Interviewer: The target is the bacterial UPF0235 protein A2Z13_02755.

Target sequence: MTGTSAAFSVRVLPRSAREEVAGIAGDAVRIRLKAPAVENRANEALVRFLSRALGVPCGQVELLAGQRTRHKVVRIHGMSREEIFRRLGLEQPPDQAASLR

Starting minibinder: SLTVGQIVSKMLEGIEEGDERKVLHHFGMLQRRYRNSRDRGMKAFTLEMPPIMRPLVINFLEAMR

Backbone model:
């Protein structure tokens, strides 16, 4: 019954013309959002964006940390990290993840 | 006492503020929590955070030079 979940870091790029995944900058998935960098608006926009991009209900997107900052840590329930990155159009992390095991 | 989520949030605040002391202080707390949890078989969330946060701290420290 325990479902798969994965967490990863995000860097929010606020006040963008459109909402999109803007690649990985070494250590974080960069995500452009239209919302300003105001705590609640950015958080709500991020959750909705990831829900749509991954095809999961908003309730499966959990903001673990960084509620008041542009760097955030999120968890997706019901999906592996590999599948998350695939659906976001990102290459899987290289050997760096393996070195932390 | 802070939860793991609160520790990570304080680190992220320090990164945004450029406050190296705050970042390193809370990263030390996170690493101690990780070590204790690994030895005692505690929550997956606690074990997951240092690998996620370490690259962010490294990048932050490099930018501060």
């Amino acid at each position: 019954m325990t479902g798969t979940s994965a967490a990863f870091s995000v860097r929010v790029l606020p006040r963008s013309a459109r909402e999109e995944v803007a690649g990985i900058a070494g250590d974080a998935v960069r995500i452009r959002l239209k919302a300003p960098a105001v705590e609640n608006r950015a958080n709500e926009a991020l959750v909705r964006f990831l829900s749509r991009a991954l095809g999961v209900p908003c309730g499966q997107v959990e903001l673990l940390a960084g509620q008041r900052t542009r760097h955030k840590v999120v968890r997706i329930h019901g999906m592996s990290r590999e599948e998350i990155f695939r659906r976001l159009g990102l290459e899987q992390p290289p050997d760096q993840a393996a070195s932390l095991r | 006492s802070l939860t793991v989520g609160q520790i990570v949030s304080k680190m992220l605040e320090g990164i945004e503020e450029g406050d190296e002391r705050k970042v390193l202080h809370h990263f030390g707390m996170l690493q101690r929590r990780y070590r204790n949890s690994r030895d005692r078989g505690m929550k997956a969330f606690t074990l997951e955070m240092p690998p996620i946060m370490r690259p962010l701290v490294i990048n932050f420290l490099e930018a501060m030079r």

Designer: Every structure and binding outcome here is a computed prediction, not a measurement.

Interviewer: The first trial changes binder Met53, in helix 3, which only grazes target Val73. Is it true that p.Met53Leu would leave binding unaffected?

Designer: No, predicted binding drops, so methionine stays. Leucine grazes Val73 too, and the contacts don't explain the loss.

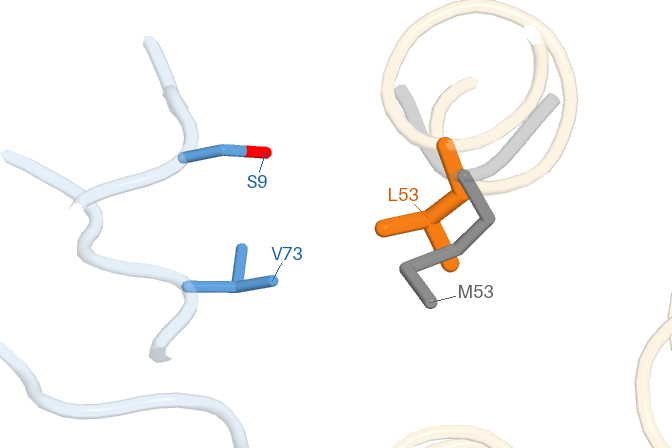
The change p.Met53Leu near target Ser9 and Val73, with the old side chain gray, the new one orange and target residues blue. Each close-up shows one of several predicted models, with close polar atoms joined by dashes; some don't hold up in repeat predictions, and the text doesn't count them.

Interviewer: Binder Val23, in helix 2, has no stable contact with the target. Tell me if p.Val23Thr compromises binding.

Designer: Yes, predicted binding is severely compromised, and the binder can no longer be placed reliably on the target. Threonine swaps a methyl for a hydroxyl, which may unsettle the binder's own hydrophobic packing. Valine stays.

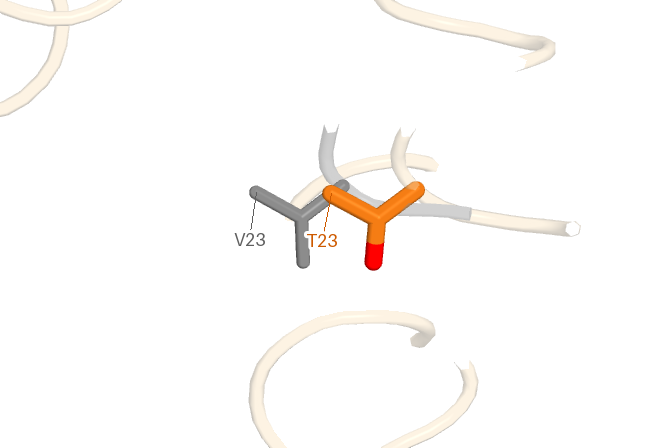
The change p.Val23Thr, with no target residue close enough to draw.

Interviewer: What verdict would you give p.Pro50Leu? This proline, in the binder's helix 3, also lacks a lasting target contact.

Designer: Very favourable; predicted binding rises sharply, making this the best design so far. Leu50 makes no lasting contact either, but its neighbour Met49 now rests against target Leu64. Proline lacks the backbone NH that helices use for hydrogen bonding, so leucine may let helix 3 settle into a better shape.

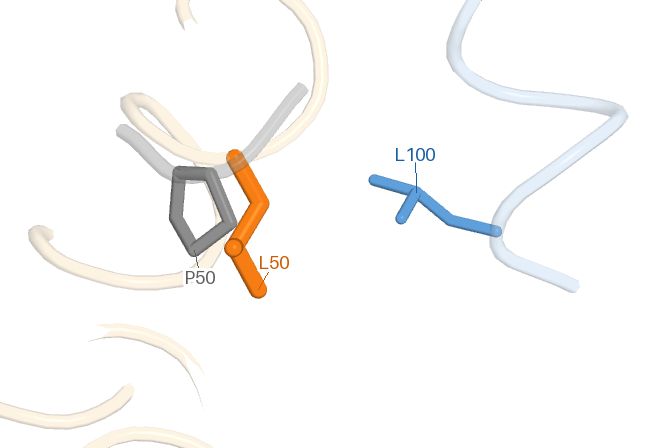
The change p.Pro50Leu, shown with target Leu100.

Interviewer: Binder Leu12, in helix 1, nestles against target Ala65, His71 and Lys72. Briefly: p.Leu12Met and binding?

Designer: It greatly impairs predicted binding and is dropped. Methionine keeps His71 and Lys72 but loses Ala65. Although hydrophobic, its flexible, unbranched chain probably fills this spot less snugly.

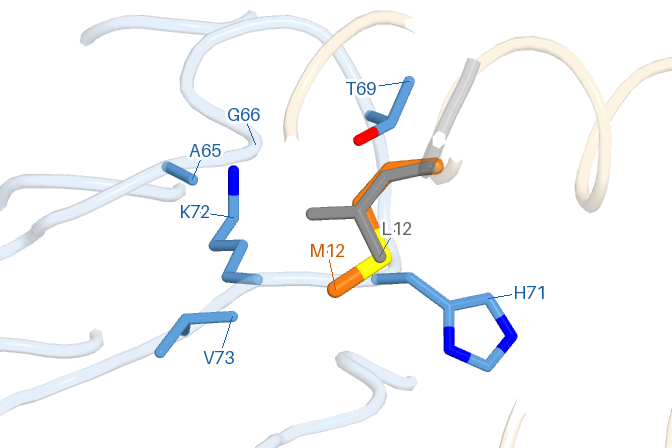
The change p.Leu12Met among target Ala65, His71 and Lys72.

Interviewer: Rate p.Leu12Thr, which replaces that same leucine with something smaller and polar.

Designer: Very harmful, the prediction says, so leucine stays. Threonine hydrogen-bonds to target Thr69 and still meets His71, but gives up Ala65 and Lys72. The new bond apparently cannot make up for the lost packing.

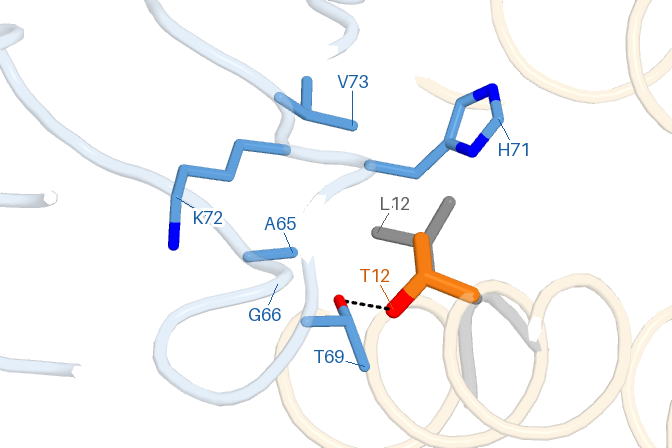
The change p.Leu12Thr among target Ala65, Thr69, His71 and Lys72.

Interviewer: Binder Glu62, late in helix 3, has no persistent target partner. Would p.Glu62Lys leave binding unaffected?

Designer: Yes, predicted binding is essentially unaffected. Lysine finds no partner either, which probably explains why reversing the charge matters so little. The change isn't kept.

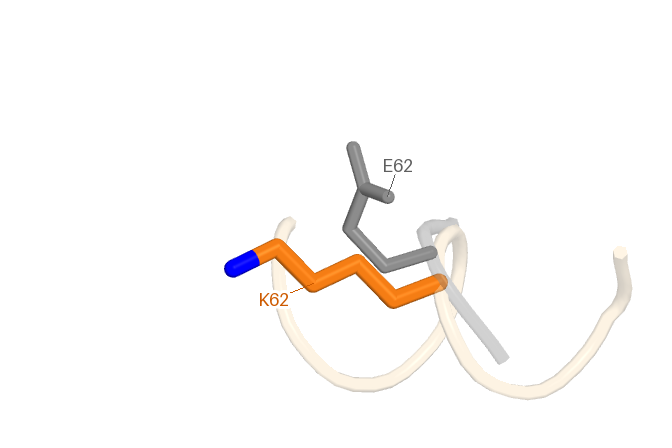
The change p.Glu62Lys, with no target residue within drawing range.

Interviewer: In the best design so far, Arg54 of helix 3 has no firm contact with the target. Does p.Arg54Gln compromise binding?

Designer: No, modelled binding is intact. Glutamine doesn't engage the target either, so the positive charge seems dispensable in this design. With nothing gained, arginine remains.

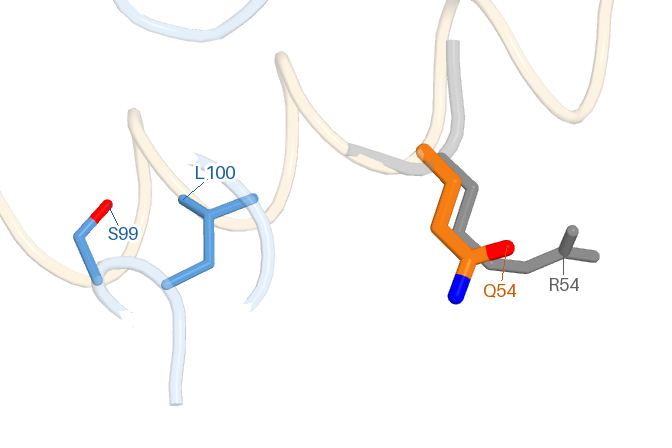
The change p.Arg54Gln near target Ser99 and Leu100.

Interviewer: Binder Asn59, in helix 3, hydrogen-bonds to Asp27 in a target loop. What is your verdict on p.Asn59His?

Designer: Neutral; predicted binding is flat, and asparagine stays. Histidine also bonds to Asp27, while leaning on both that residue and target Gly26. Either side chain can donate a hydrogen bond to a carboxylate, and the added packing seems to bring little.

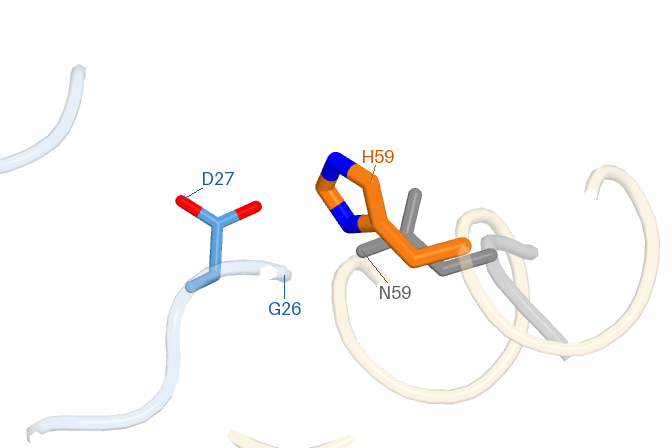
The change p.Asn59His beside target Gly26 and Asp27.

Interviewer: Binder Glu16, in helix 1, lies against target Thr69, hydrogen-bonds to the backbone of target Arg70 and forms a salt bridge with its side chain. Briefly: p.Glu16Gln and binding?

Designer: No real effect is predicted, and glutamate stays. Glutamine loses the salt bridge but preserves the packing and backbone bond. That suggests reach and hydrogen bonding count for more than charge here.

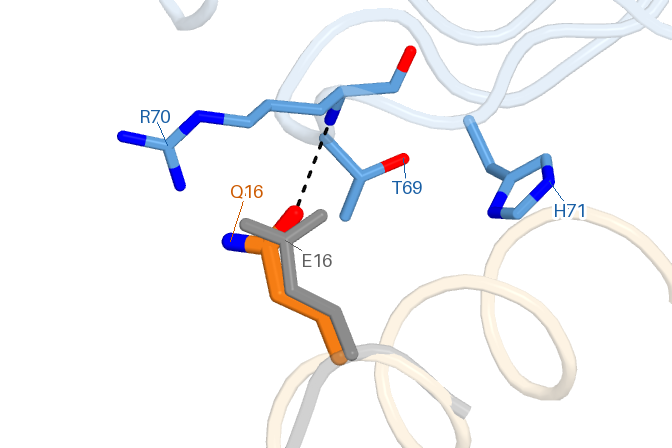
The change p.Glu16Gln beside target Thr69, Arg70 and His71.

Interviewer: Binder Leu56, in helix 3, rests on target Asp27. Rate p.Leu56Gly.

Designer: Most likely harmful, as computed binding falls. Glycine hardly reaches Asp27, and binder Pro55 loses its contact with that residue too. Removing the side chain probably costs packing and loosens the helix, so leucine is retained.

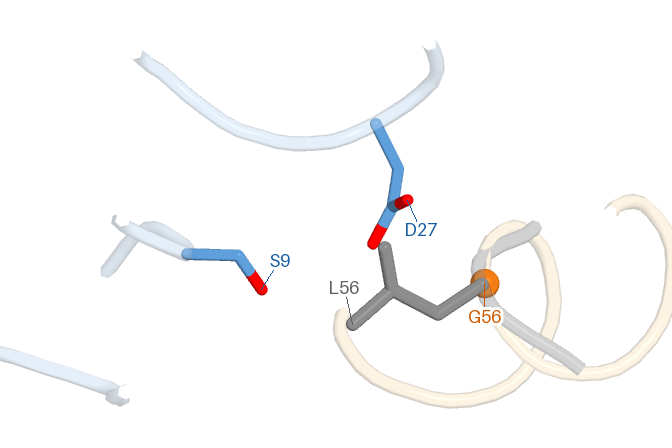
The change p.Leu56Gly near target Ser9 and Asp27.

Interviewer: Binder Leu47, also in helix 3, just brushes target Leu100. Is it true that p.Leu47Met would leave binding as it is?

Designer: Yes, expected binding is about the same. Methionine makes no consistent target contact, but there was probably little to lose. The change isn't carried forward.

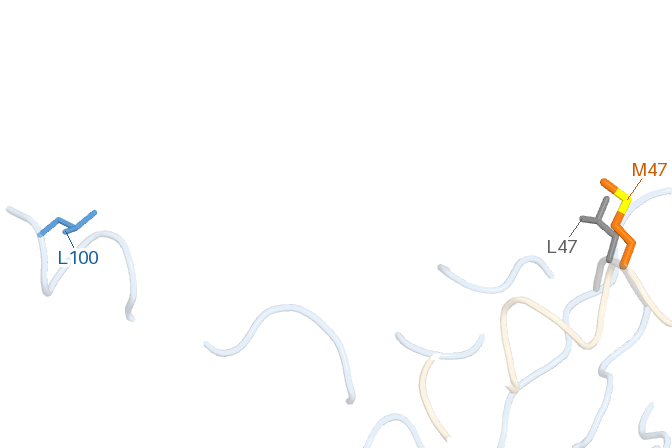
The change p.Leu47Met, shown with target Leu100.

Interviewer: Binder Pro51, in helix 3, currently has no stable target contact. Tell me if p.Pro51Asp compromises binding.

Designer: It doesn't; it strengthens predicted binding, and Asp51 joins Leu50 in the best design so far. Aspartate sits against target Ala97 and hydrogen-bonds to its backbone. It also comes near the like-charged target Asp95, and binder Phe45 eases off target Leu64. The new contacts, perhaps helped by removing another helical proline, seem to outweigh those costs.

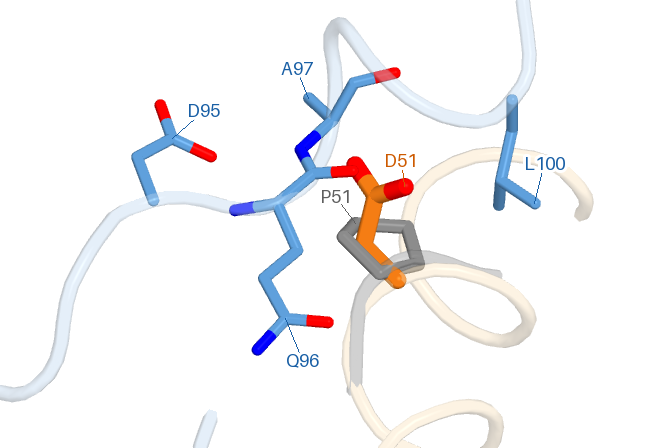
The change p.Pro51Asp near target Asp95, Gln96, Ala97 and Leu100.

Interviewer: In this design, binder Leu47 now sits properly against target Leu100. What verdict would you give p.Leu47Pro?

Designer: Unfavourable; predicted binding goes down, so leucine stays. Proline loses Leu100, and binder Ile52 comes away from target Ser9. That second loss suggests proline distorts helix 3 as well as removing a hydrophobic contact.

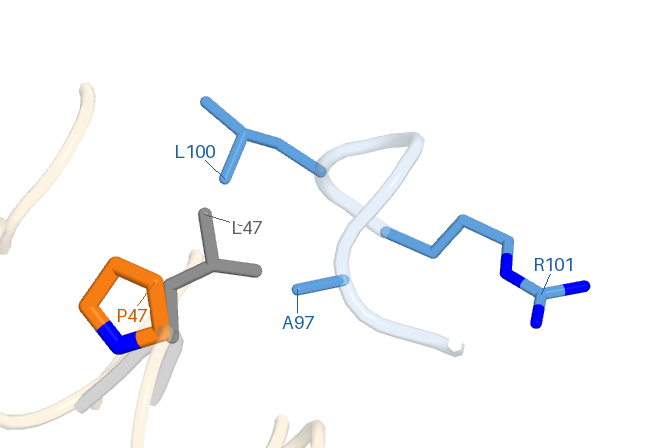
The change p.Leu47Pro near target Ala97, Leu100 and Arg101.

Interviewer: Binder Phe45, in helix 3, now only skims target Leu64 and Arg75. Briefly: p.Phe45Tyr and binding?

Designer: It badly impairs predicted binding, and no dependable bound arrangement emerges. The added hydroxyl may be hard to accommodate in a tight, nonpolar space, though there are no reliable contacts to confirm that. Phenylalanine stays.

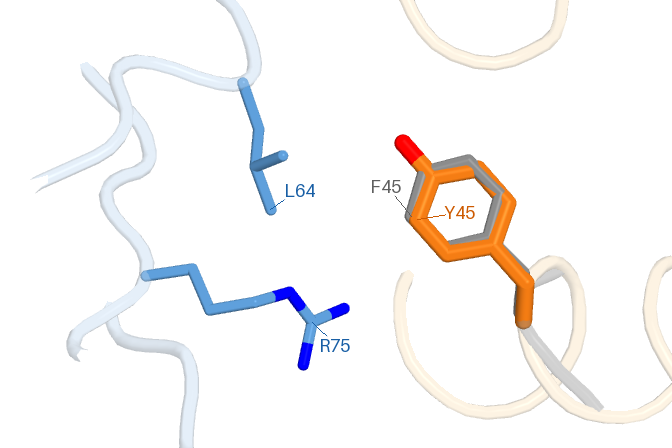
The change p.Phe45Tyr, laid onto the earlier design's pose, with target Leu64 and Arg75.

Interviewer: Binder Leu12 still meets target Ala65, His71 and Lys72. How would you rate p.Leu12Val?

Designer: Very harmful by prediction, leaving the binder's placement uncertain, so it is discarded. Valine is shorter and branches next to the backbone. Together with methionine and threonine, it suggests this site needs leucine's particular shape as well as its hydrophobicity.

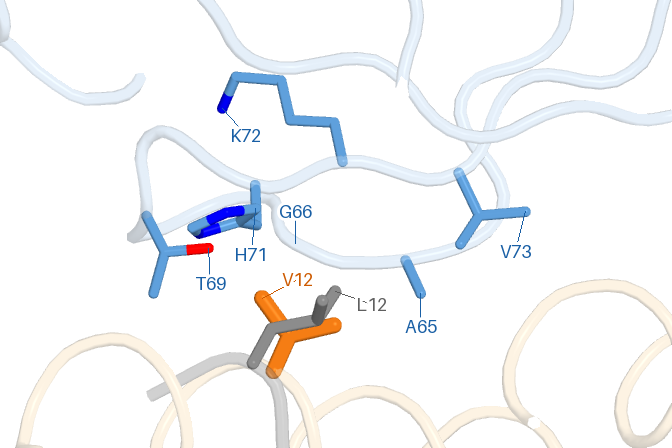
The change p.Leu12Val among target Ala65, His71 and Lys72.

Interviewer: The binder's own Ser9, in helix 1, hydrogen-bonds to the backbone of target Gly66. Would binding be unaffected by p.Ser9Lys?

Designer: No, predicted binding drops steeply, and serine stays. Lysine finds no lasting contact, and the losses spread along the helix: binder Leu12 leaves target Lys72, binder Glu13 leaves target Thr69, and binder Glu16 loses its backbone bond to target Arg70. A long side chain probably keeps helix 1 from sitting close to this loop.

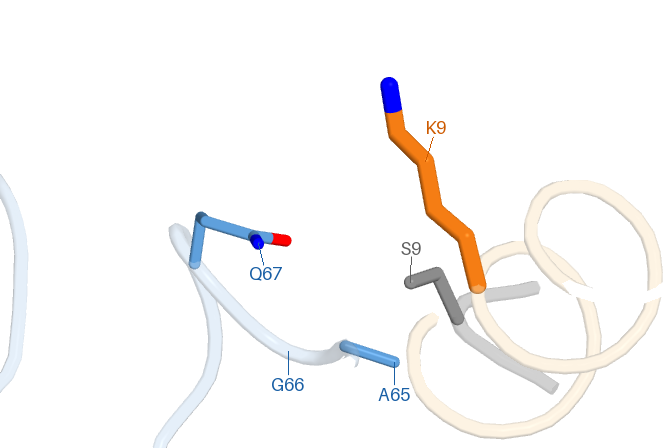
The change p.Ser9Lys beside target Ala65, Gly66 and Gln67.

Interviewer: Binder Glu16 still holds target Thr69 and Arg70 in the best design so far. Tell me if p.Glu16Asn compromises binding.

Designer: Yes, modelled binding is heavily compromised, so glutamate remains. Asparagine holds neither residue. Binder Pro55 also loses target Gln96, although binder Phe45 gains packing against target Arg75. Asparagine is one carbon shorter than the tolerated glutamine, so insufficient reach is the likely cause.

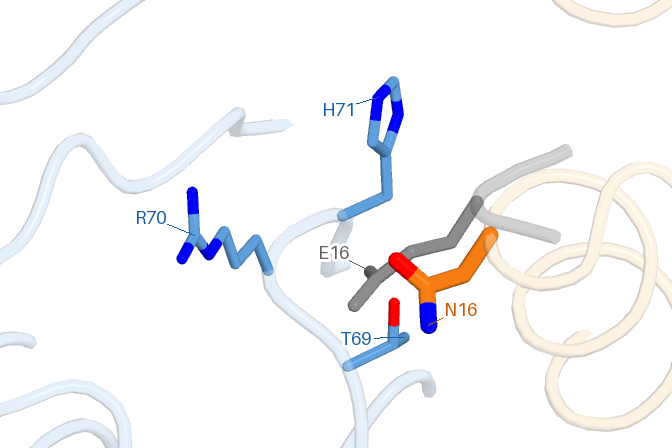
The change p.Glu16Asn beside target Thr69, Arg70 and His71.

Interviewer: And your verdict on p.Glu16Phe, replacing that same glutamate?

Designer: Strongly unfavourable; predicted binding falls far, with no trustworthy placement on the target. The bulky ring cannot supply the hydrogen bond that glutamate and glutamine share, and it may crowd the loop. The change is dropped.

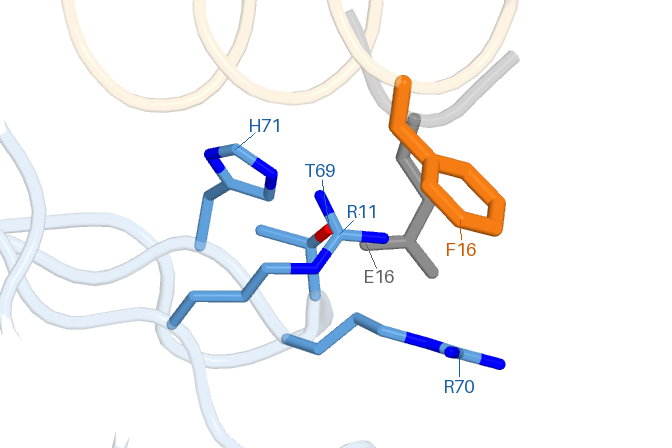
The change p.Glu16Phe with target Arg11, Thr69, Arg70 and His71.

Interviewer: Binder Glu48, in helix 3, forms a salt bridge with Arg75 on a target strand. Briefly: p.Glu48Gln and binding?

Designer: It greatly impairs predicted binding, so glutamate stays. Glutamine makes only glancing contact with target Ala7 and Arg75. Binder Asp51, Ile52 and Pro55 also lose their packing against target Ala97, Ser9 and Gln96, respectively. Unlike at binder position 16, the charge appears to matter, perhaps because it anchors helix 3.

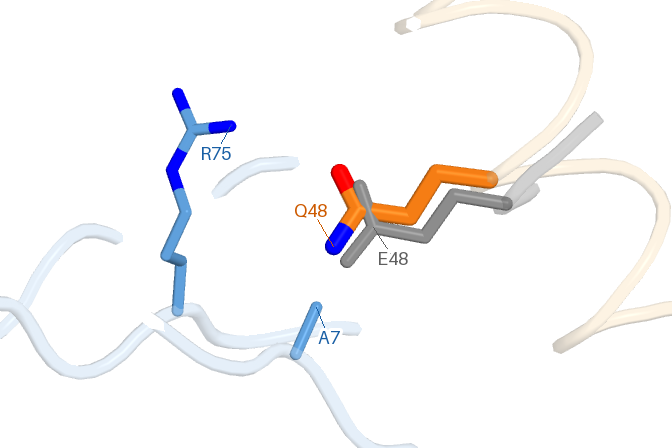
The change p.Glu48Gln near target Ala7 and Arg75.

Interviewer: Which design is best overall?

Designer: The one carrying p.Pro50Leu/p.Pro51Asp. Its predicted binding is far better than the starting design's, and its interface is modelled with confidence.

Final sequence: SLTVGQIVSKMLEGIEEGDERKVLHHFGMLQRRYRNSRDRGMKAFTLEMLDIMRPLVINFLEAMR

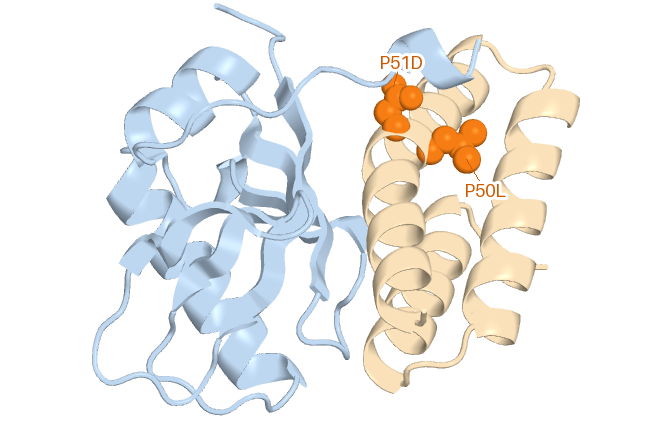
The whole final complex, with the target pale blue, the binder pale orange and the side chains of p.Pro50Leu/p.Pro51Asp as orange spheres.

Interviewer: So what does this target want from a binder?

Designer: On helix 1, the predictions favor a close fit to the target stretch from Ala65 to Lys72. That means a small hydrogen-bonding serine at position 9, leucine at 12, and glutamate or glutamine at 16, long enough to reach the backbone of target Arg70.

On helix 3, they favor a negative charge at 48 for target Arg75, leucine over proline at 50, and aspartate at 51 for the backbone of target Ala97. Hydrophobic packing surrounds these in the final model: binder Met49 and Ile52 cover target Val73, while binder Leu47 and now Leu50 meet target Leu100. Asparagine or histidine at binder position 59 can bond to target Asp27.

The predictions argue against lysine at binder position 9, a smaller or unbranched residue at 12, a short or aromatic one at 16, neutralizing 48, proline at 47 and glycine at 56. They also favor keeping binder Val23, Phe45 and Met53, which touch the target little or not at all but may hold the binder in the shape it needs.